Interviewer: How does the starting nanobody sit on its target, an allophanate hydrolase from Candidatus Rhodobacter lobularis? Both chains are numbered sequentially.

Target: MRQDACAPDYTFHALTVGQVPRPGMLRTTQGAGGAITVELWDMPVTGFGGFMKTIPAPLGIGTITLADGTAVQGFVCEAIACEGAKDITHIADWRKYLAETT

Starting nanobody: QVQLQESGGGLVMTGGSLRLSCAVSGRSSSNYDMAWFRQAPGKEREFVSGMSVFGGSTYSADSVKDRFTISRDKTKNTVYLQMNSLKPEDTAVYYCAAKLPFLPSYLDLPLLYEYWGQGTQVTVSS

Computed backbone of the complex, before any changes:
């Protein structure tokens, strides 16, 4: 595992749809978002299909540009889920957000 | 939809050992982060030990480090908690929980777990 940040091209919301709180990361205009803190993990290709079946709406997998310009596959959310959700782009860190709300 | 059923709790003397089992049904446990939590009377539920989807990555609370070991049998779709050198302060209801592997380093936060078992009582007597 390695901690990193995405390019400053993403909005970040605390999603309230579903059973548990989840972060929603969504691409916006280049440079107009936040550099969201992300964790990078290796996943065996043979496990990817089973993993995908566990992902519930409004989450999906998209391509995330990291701060150094490299691209990875990562969690994004459907844009409609961000409507009405708390915008936490200024916090840019899910662990920090959870610590502030507990 | 995932269902979790704990078993293996009971009464044990200080210094003894016990193995808890968590039978997973509905989905393969290999696709979820799995963890054990415990709750003693009058206390909040606390993290005991967890296992991430990404291989042998496990994490245990300091209070049980080197005494408790989480493991998984993929063939039986069952997660275990081996508890050794038990102490009276280990007395609690133990819960098995599962979460999506979305945040694999967040094993210790109960609010992120979607699925919970009913719990099994462990009582350690002196």
């Amino acid at each position: 595992m390695r901690q990193d940040a995405c390019a400053p091209d993403y909005t970040f919301h605390a999603l309230t749809v579903g059973q548990v709180p989840r972060p929603g990361m969504l691409r916006t205009t280049q440079g107009a978002g936040g550099a969201i803190t992300v964790e990078l993990w290796d996943m065996p290709v043979t496990g990817f299909g089973g993993f995908m079946k566990t992902i519930p709406a409004p989450l999906g997998i998209g391509t995330i540009t990291l701060a150094d310009g490299t691209a990875v596959q990562g969690f994004v959310c459907e844009a409609i889920a961000c409507e009405g959700a708390k915008d936490i782009t200024h916090i840019a860190d899910w662990r920090k957000y959870l610590a502030e709300t507990t | 939809q995932v269902q979790l059923q704990e078993s293996g709790g009971g009464l044990v003397m200080t210094g003894g050992s016990l193995r808890l089992s968590c039978a997973v049904s509905g989905r393969s446990s290999s696709n979820y982060d799995m963890a054990w939590f415990r709750q003693a009377p009058g206390k909040e539920r606390e993290f005991v030990s967890g296992m991430s989807v990404f291989g042998g990555s496990t994490y245990s609370a300091d209070s049980v480090k080197d005494r408790f070991t989480i493991s998984r049998d993929k063939t039986k779709n069952t997660v275990y908690l081996q508890m050794n050198s038990l102490k009276p302060e280990d007395t609690a209801v133990y819960y098995c929980a599962a979460k999506l592997p979305f945040l694999p380093s967040y094993l210790d936060l109960p609010l992120l777990y979607e699925y919970w078992g009913q719990g099994t009582q462990v009582t350690v007597s002196s």

Designer: CDR3 makes most of the contact, covering the target's Pro21, Pro23, Trp41, Phe51 and Trp94 and hydrogen bonding to Glu39 and Arg95. CDR1 rests against target Thr54, and CDR2 against Trp41 and Met43. All structures and outcomes here are computer predictions, not measurements.

Interviewer: The first step is P104I, replacing a CDR3 proline that lies against target Trp41. What happens?

Designer: Predicted binding is sharply reduced, and no reliable pose emerges. Proline's ring probably holds the loop in shape.

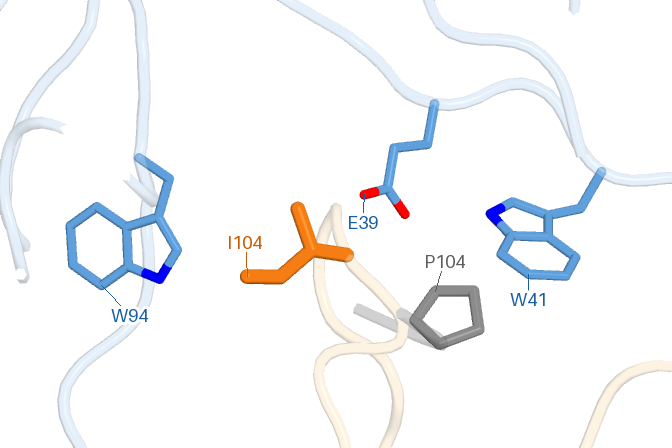
P104I laid onto the earlier pose near target Glu39, Trp41 and Trp94, with the old side chain gray, the new orange and target residues blue. Only one of the repeated predictions is pictured each time, with dashes for its possible hydrogen bonds; the text counts only contacts that most of the models share.

Interviewer: And G55T, at a CDR2 glycine with no lasting target contact?

Designer: It is predicted to bind more tightly. Threonine reaches target Trp41, probably supplying surface that glycine lacks. This becomes the parent sequence, on which later replacements are made.

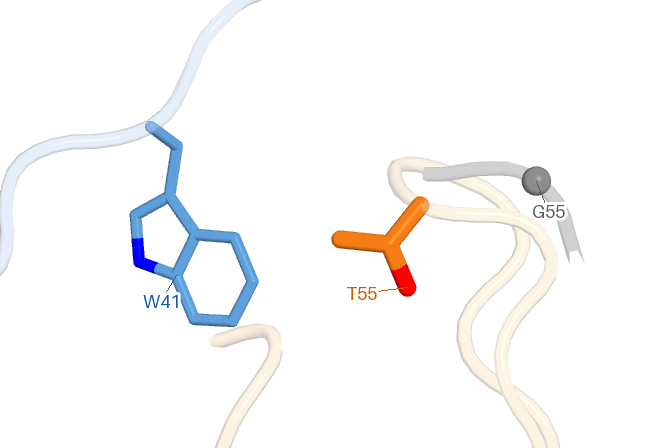
G55T beside target Trp41.

Interviewer: CDR3's Leu103 touches target Pro23 and Trp94. What about L103M?

Designer: Predicted binding falls below the parent's. Methionine keeps Pro23 but loses Trp94, and binder Asp108 loses its salt bridge to target Arg95, although binder Ser105 gains a hydrogen bond there. Leucine's shape may fit better.

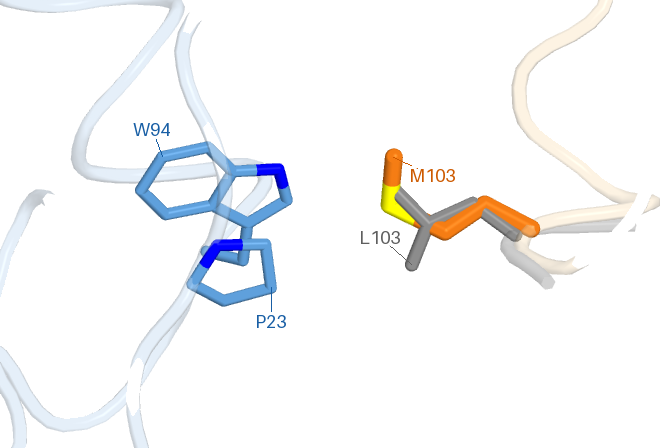
L103M with target Pro23 and Trp94.

Interviewer: How does L111R fare, where CDR3's leucine rests on target Pro21?

Designer: Predicted binding is essentially unchanged. Arginine instead touches target Leu98 and hydrogen bonds to its backbone and to Thr101, apparently an even trade. Leucine stays.

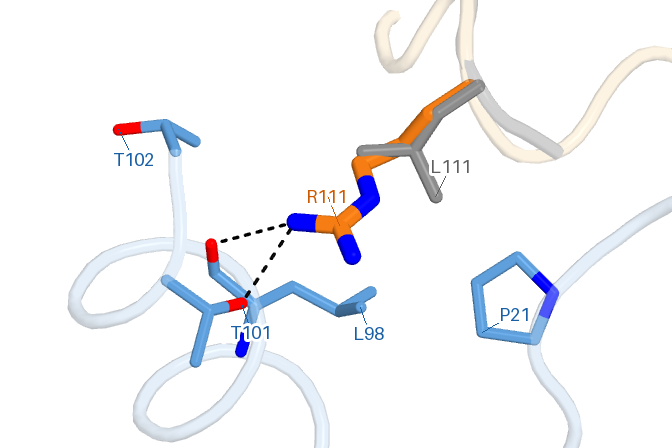
L111R with target Pro21, Leu98, Thr101 and Thr102.

Interviewer: Y59V replaces a CDR2 tyrosine that makes no regular target contact. Any effect?

Designer: It is predicted to bind about as well. Valine also stays clear of the target, likely explaining the tie, and tyrosine is kept.

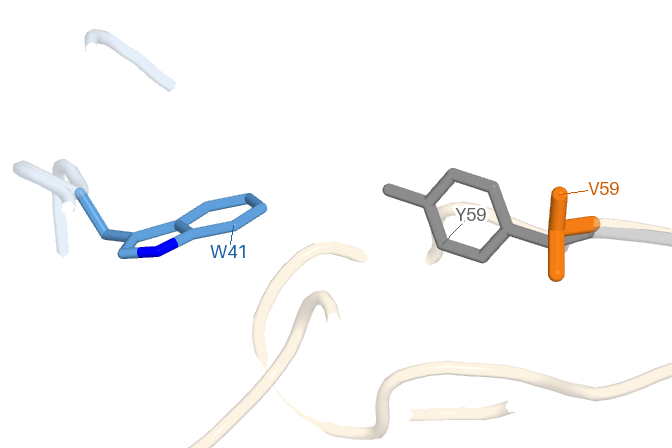
Y59V with target Trp41.

Interviewer: What does L103V do to that leucine's contacts with target Pro23 and Trp94?

Designer: It is predicted to destabilize the complex greatly. Valine holds Trp94 but misses Pro23, and binder Ser105 loses its backbone hydrogen bond to target Arg95. Valine seems too short to span both rings.

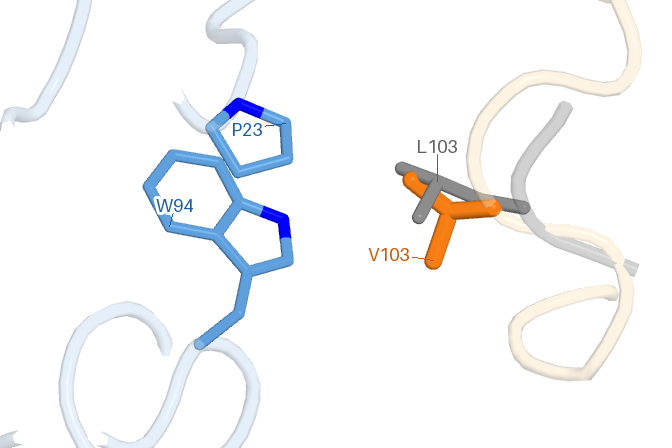
L103V with target Pro23 and Trp94.

Interviewer: Next is K99Q, at a CDR3 lysine with no consistent target partner.

Designer: Predicted binding is improved, making this the parent sequence. Glutamine hydrogen bonds to target Arg22, as does the backbone of binder Leu100. Removing a positive charge probably eases the approach to arginine. Binder Phe102 also trades target Pro56, Leu59 and Phe75 for Trp94.

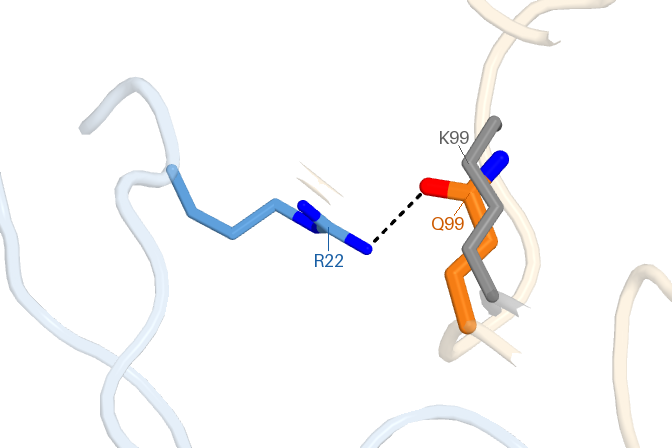
K99Q beside target Arg22.

Interviewer: What about P104I in this parent, where the proline still meets target Trp41?

Designer: Again it is predicted to bind far worse, without a dependable pose. The loop seems to need proline's rigidity in either setting.

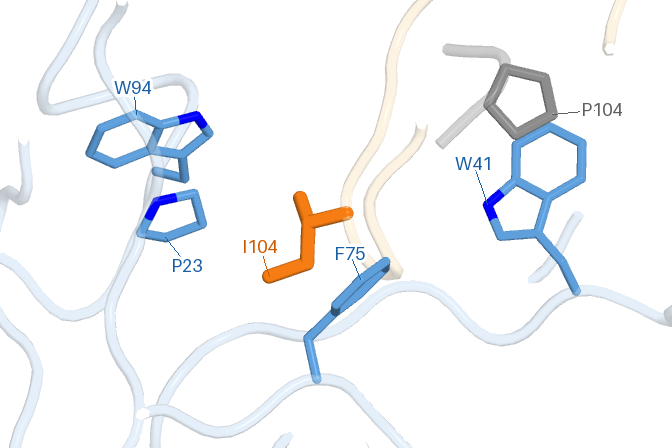
P104I laid onto the earlier pose near target Pro23, Trp41, Phe75 and Trp94.

Interviewer: CDR3's Leu112 lies on target Pro21. How does L112F compare?

Designer: It is predicted to bind more weakly. Phenylalanine adds target Trp94 and Leu98, but hydrogen bonds vanish between binder Gln99 and target Arg22, and between binder Tyr106 and the target's Arg95 backbone. The ring may crowd its neighbors.

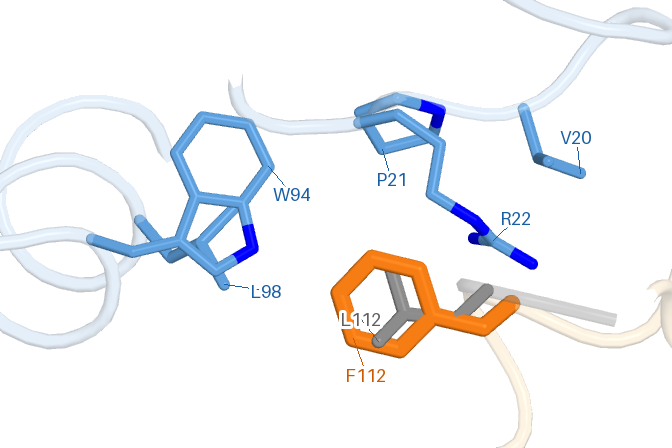
L112F with target Val20, Pro21, Arg22, Trp94 and Leu98.

Interviewer: And T55Y, where CDR2's threonine touches target Trp41?

Designer: This replacement is predicted to stabilize the complex and joins the parent sequence. Tyrosine covers target Trp41, Asp42 and Met43, while binder Phe54 leaves Trp41 for the target helix at Gly47, Gly50 and Thr54. A broad ring seems to suit this patch.

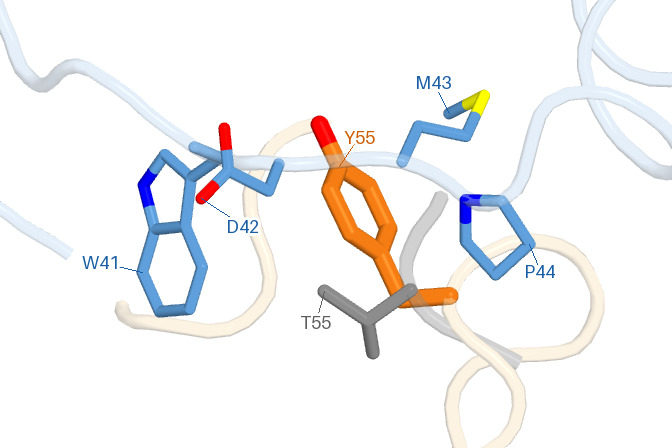
T55Y with target Trp41, Asp42, Met43 and Pro44.

Interviewer: Binder Leu103 now sits against target Glu39. What comes of L103Y?

Designer: The variant scores below the parent in predicted binding. Tyrosine leaves Glu39 for target Trp41 and Phe75. Those contacts don't explain the drop, though leucine's shape again seems preferred.

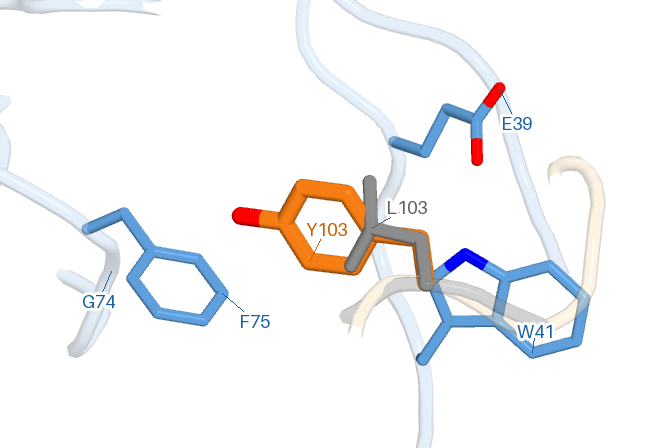
L103Y with target Glu39, Trp41, Gly74 and Phe75.

Interviewer: F102M replaces the CDR3 ring lying among target Arg22, Pro23, Phe75 and Trp94. The result?

Designer: It is predicted to bind much more weakly. Methionine loses Trp94, and binder Gln99 and Leu100 lose their hydrogen bonds to Arg22. The rigid ring probably braces this region.

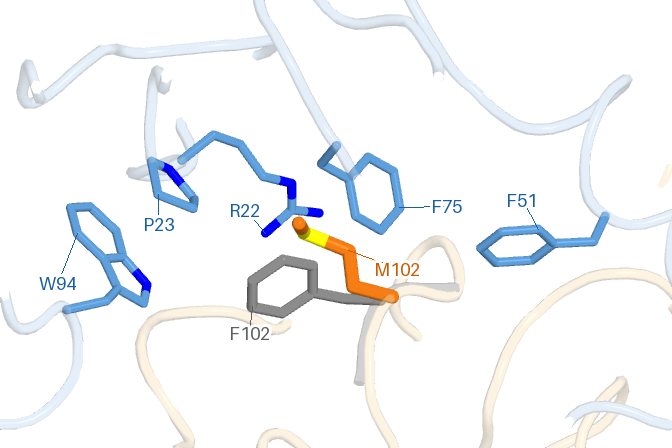
F102M with target Arg22, Pro23, Phe51, Phe75 and Trp94.

Interviewer: CDR2's Tyr55 spans target Trp41, Asp42 and Met43. What does Y55R do?

Designer: Predicted binding drops steeply, and the pose shifts. Arginine retains only Trp41, and binder Phe54 loses target Gly47, Gly50 and Thr54. A flexible, charged chain seems a poor substitute for the ring, even near an aspartate.

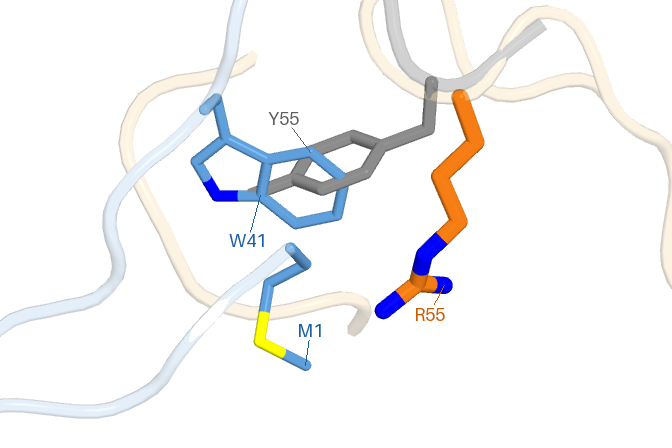
Y55R with target Met1 and Trp41, the old binder laid onto the new pose.

Interviewer: And N31G, where CDR1's asparagine leans on target Thr54?

Designer: It is predicted to bind much worse. Glycine only grazes Thr54, and binder Phe54 slips from the helix toward target Trp41. Asparagine may steady both loops.

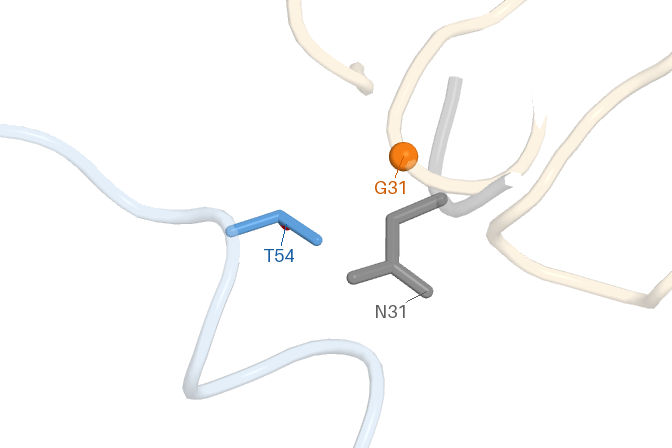
N31G beside target Thr54.

Interviewer: CDR3's Pro101 meets target Phe51 and Thr54. How about P101Q?

Designer: Predicted binding is greatly reduced. Glutamine keeps both contacts, but binder Phe54 loses target Gly50 and Thr54, and binder Tyr55 loses target Asp42. Proline's backbone constraint is probably what matters.

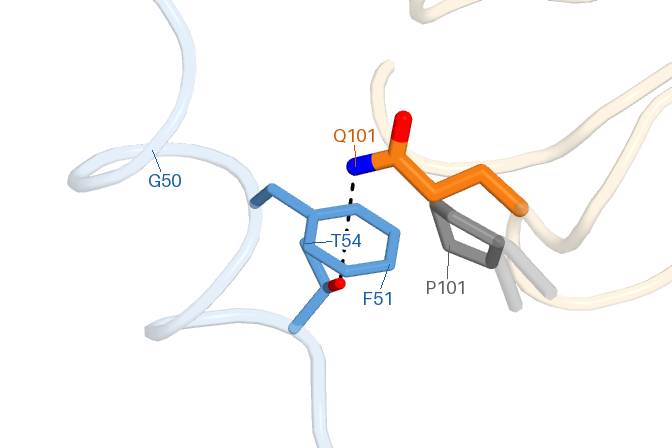
P101Q with target Gly50, Phe51 and Thr54.

Interviewer: CDR2's Phe54 covers target Met43, Gly47, Gly50, Phe51 and Thr54. What follows from F54T?

Designer: Predicted binding is about level. Threonine keeps Met43, Gly47 and Phe51, which may be enough. The parent retains phenylalanine.

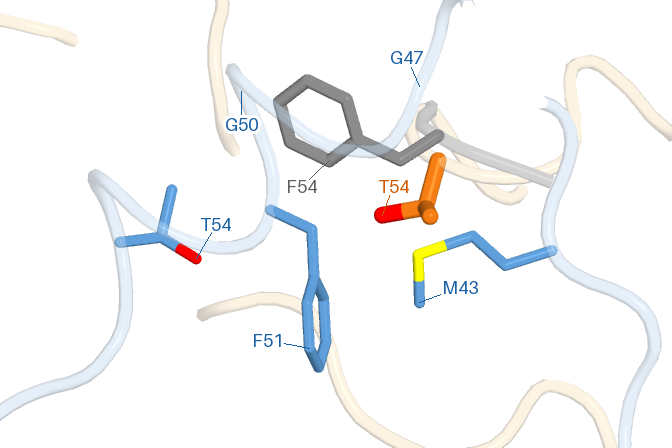
F54T with target Met43, Gly47, Gly50, Phe51 and Thr54.

Interviewer: CDR3's Tyr106 lies against target Trp94 and Arg95, hydrogen bonding to the latter's backbone. What about Y106E?

Designer: The complex is predicted to be strongly destabilized. Glutamate only brushes target Arg22, Trp94 and Arg95, and binder Phe102 loses Trp94. Opposite charge apparently cannot replace the ring's packing and hydrogen bond.

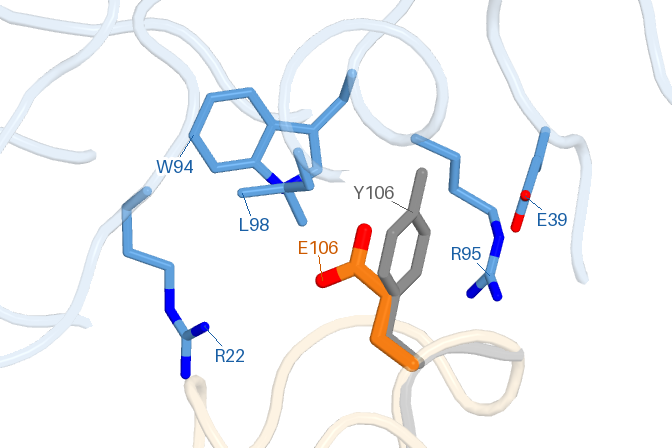
Y106E with target Arg22, Glu39, Trp94, Arg95 and Leu98.

Interviewer: Which design is best overall?

Designer: The one carrying K99Q and G55Y, reached by way of threonine. It is predicted to bind far better than the start, with a confidently modelled interface.

Final nanobody: QVQLQESGGGLVMTGGSLRLSCAVSGRSSSNYDMAWFRQAPGKEREFVSGMSVFYGSTYSADSVKDRFTISRDKTKNTVYLQMNSLKPEDTAVYYCAAQLPFLPSYLDLPLLYEYWGQGTQVTVSS

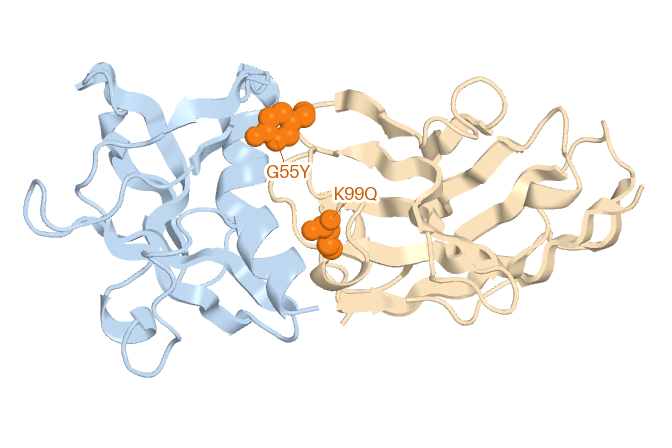
The final complex, with the target pale blue, the binder pale orange and side chains that differ from the start as orange spheres.

Interviewer: So what does this target want from a binder?

Designer: The predictions favor aromatic rings at binder position 55, over target Trp41 to Met43, and at 102 and 106, around target Trp94. They favor neutral glutamine at 99, facing target Arg22, asparagine at 31, prolines at 101 and 104, and leucines at 103 and 112. Binder positions 54, 59 and 111 tolerate the replacements tried. The predictions argue against losing those prolines, adding bulk at 103 or 112, trimming 31 or 103, and trading the rings at 55, 102 or 106 for flexible or charged chains, even when an opposite charge lies nearby.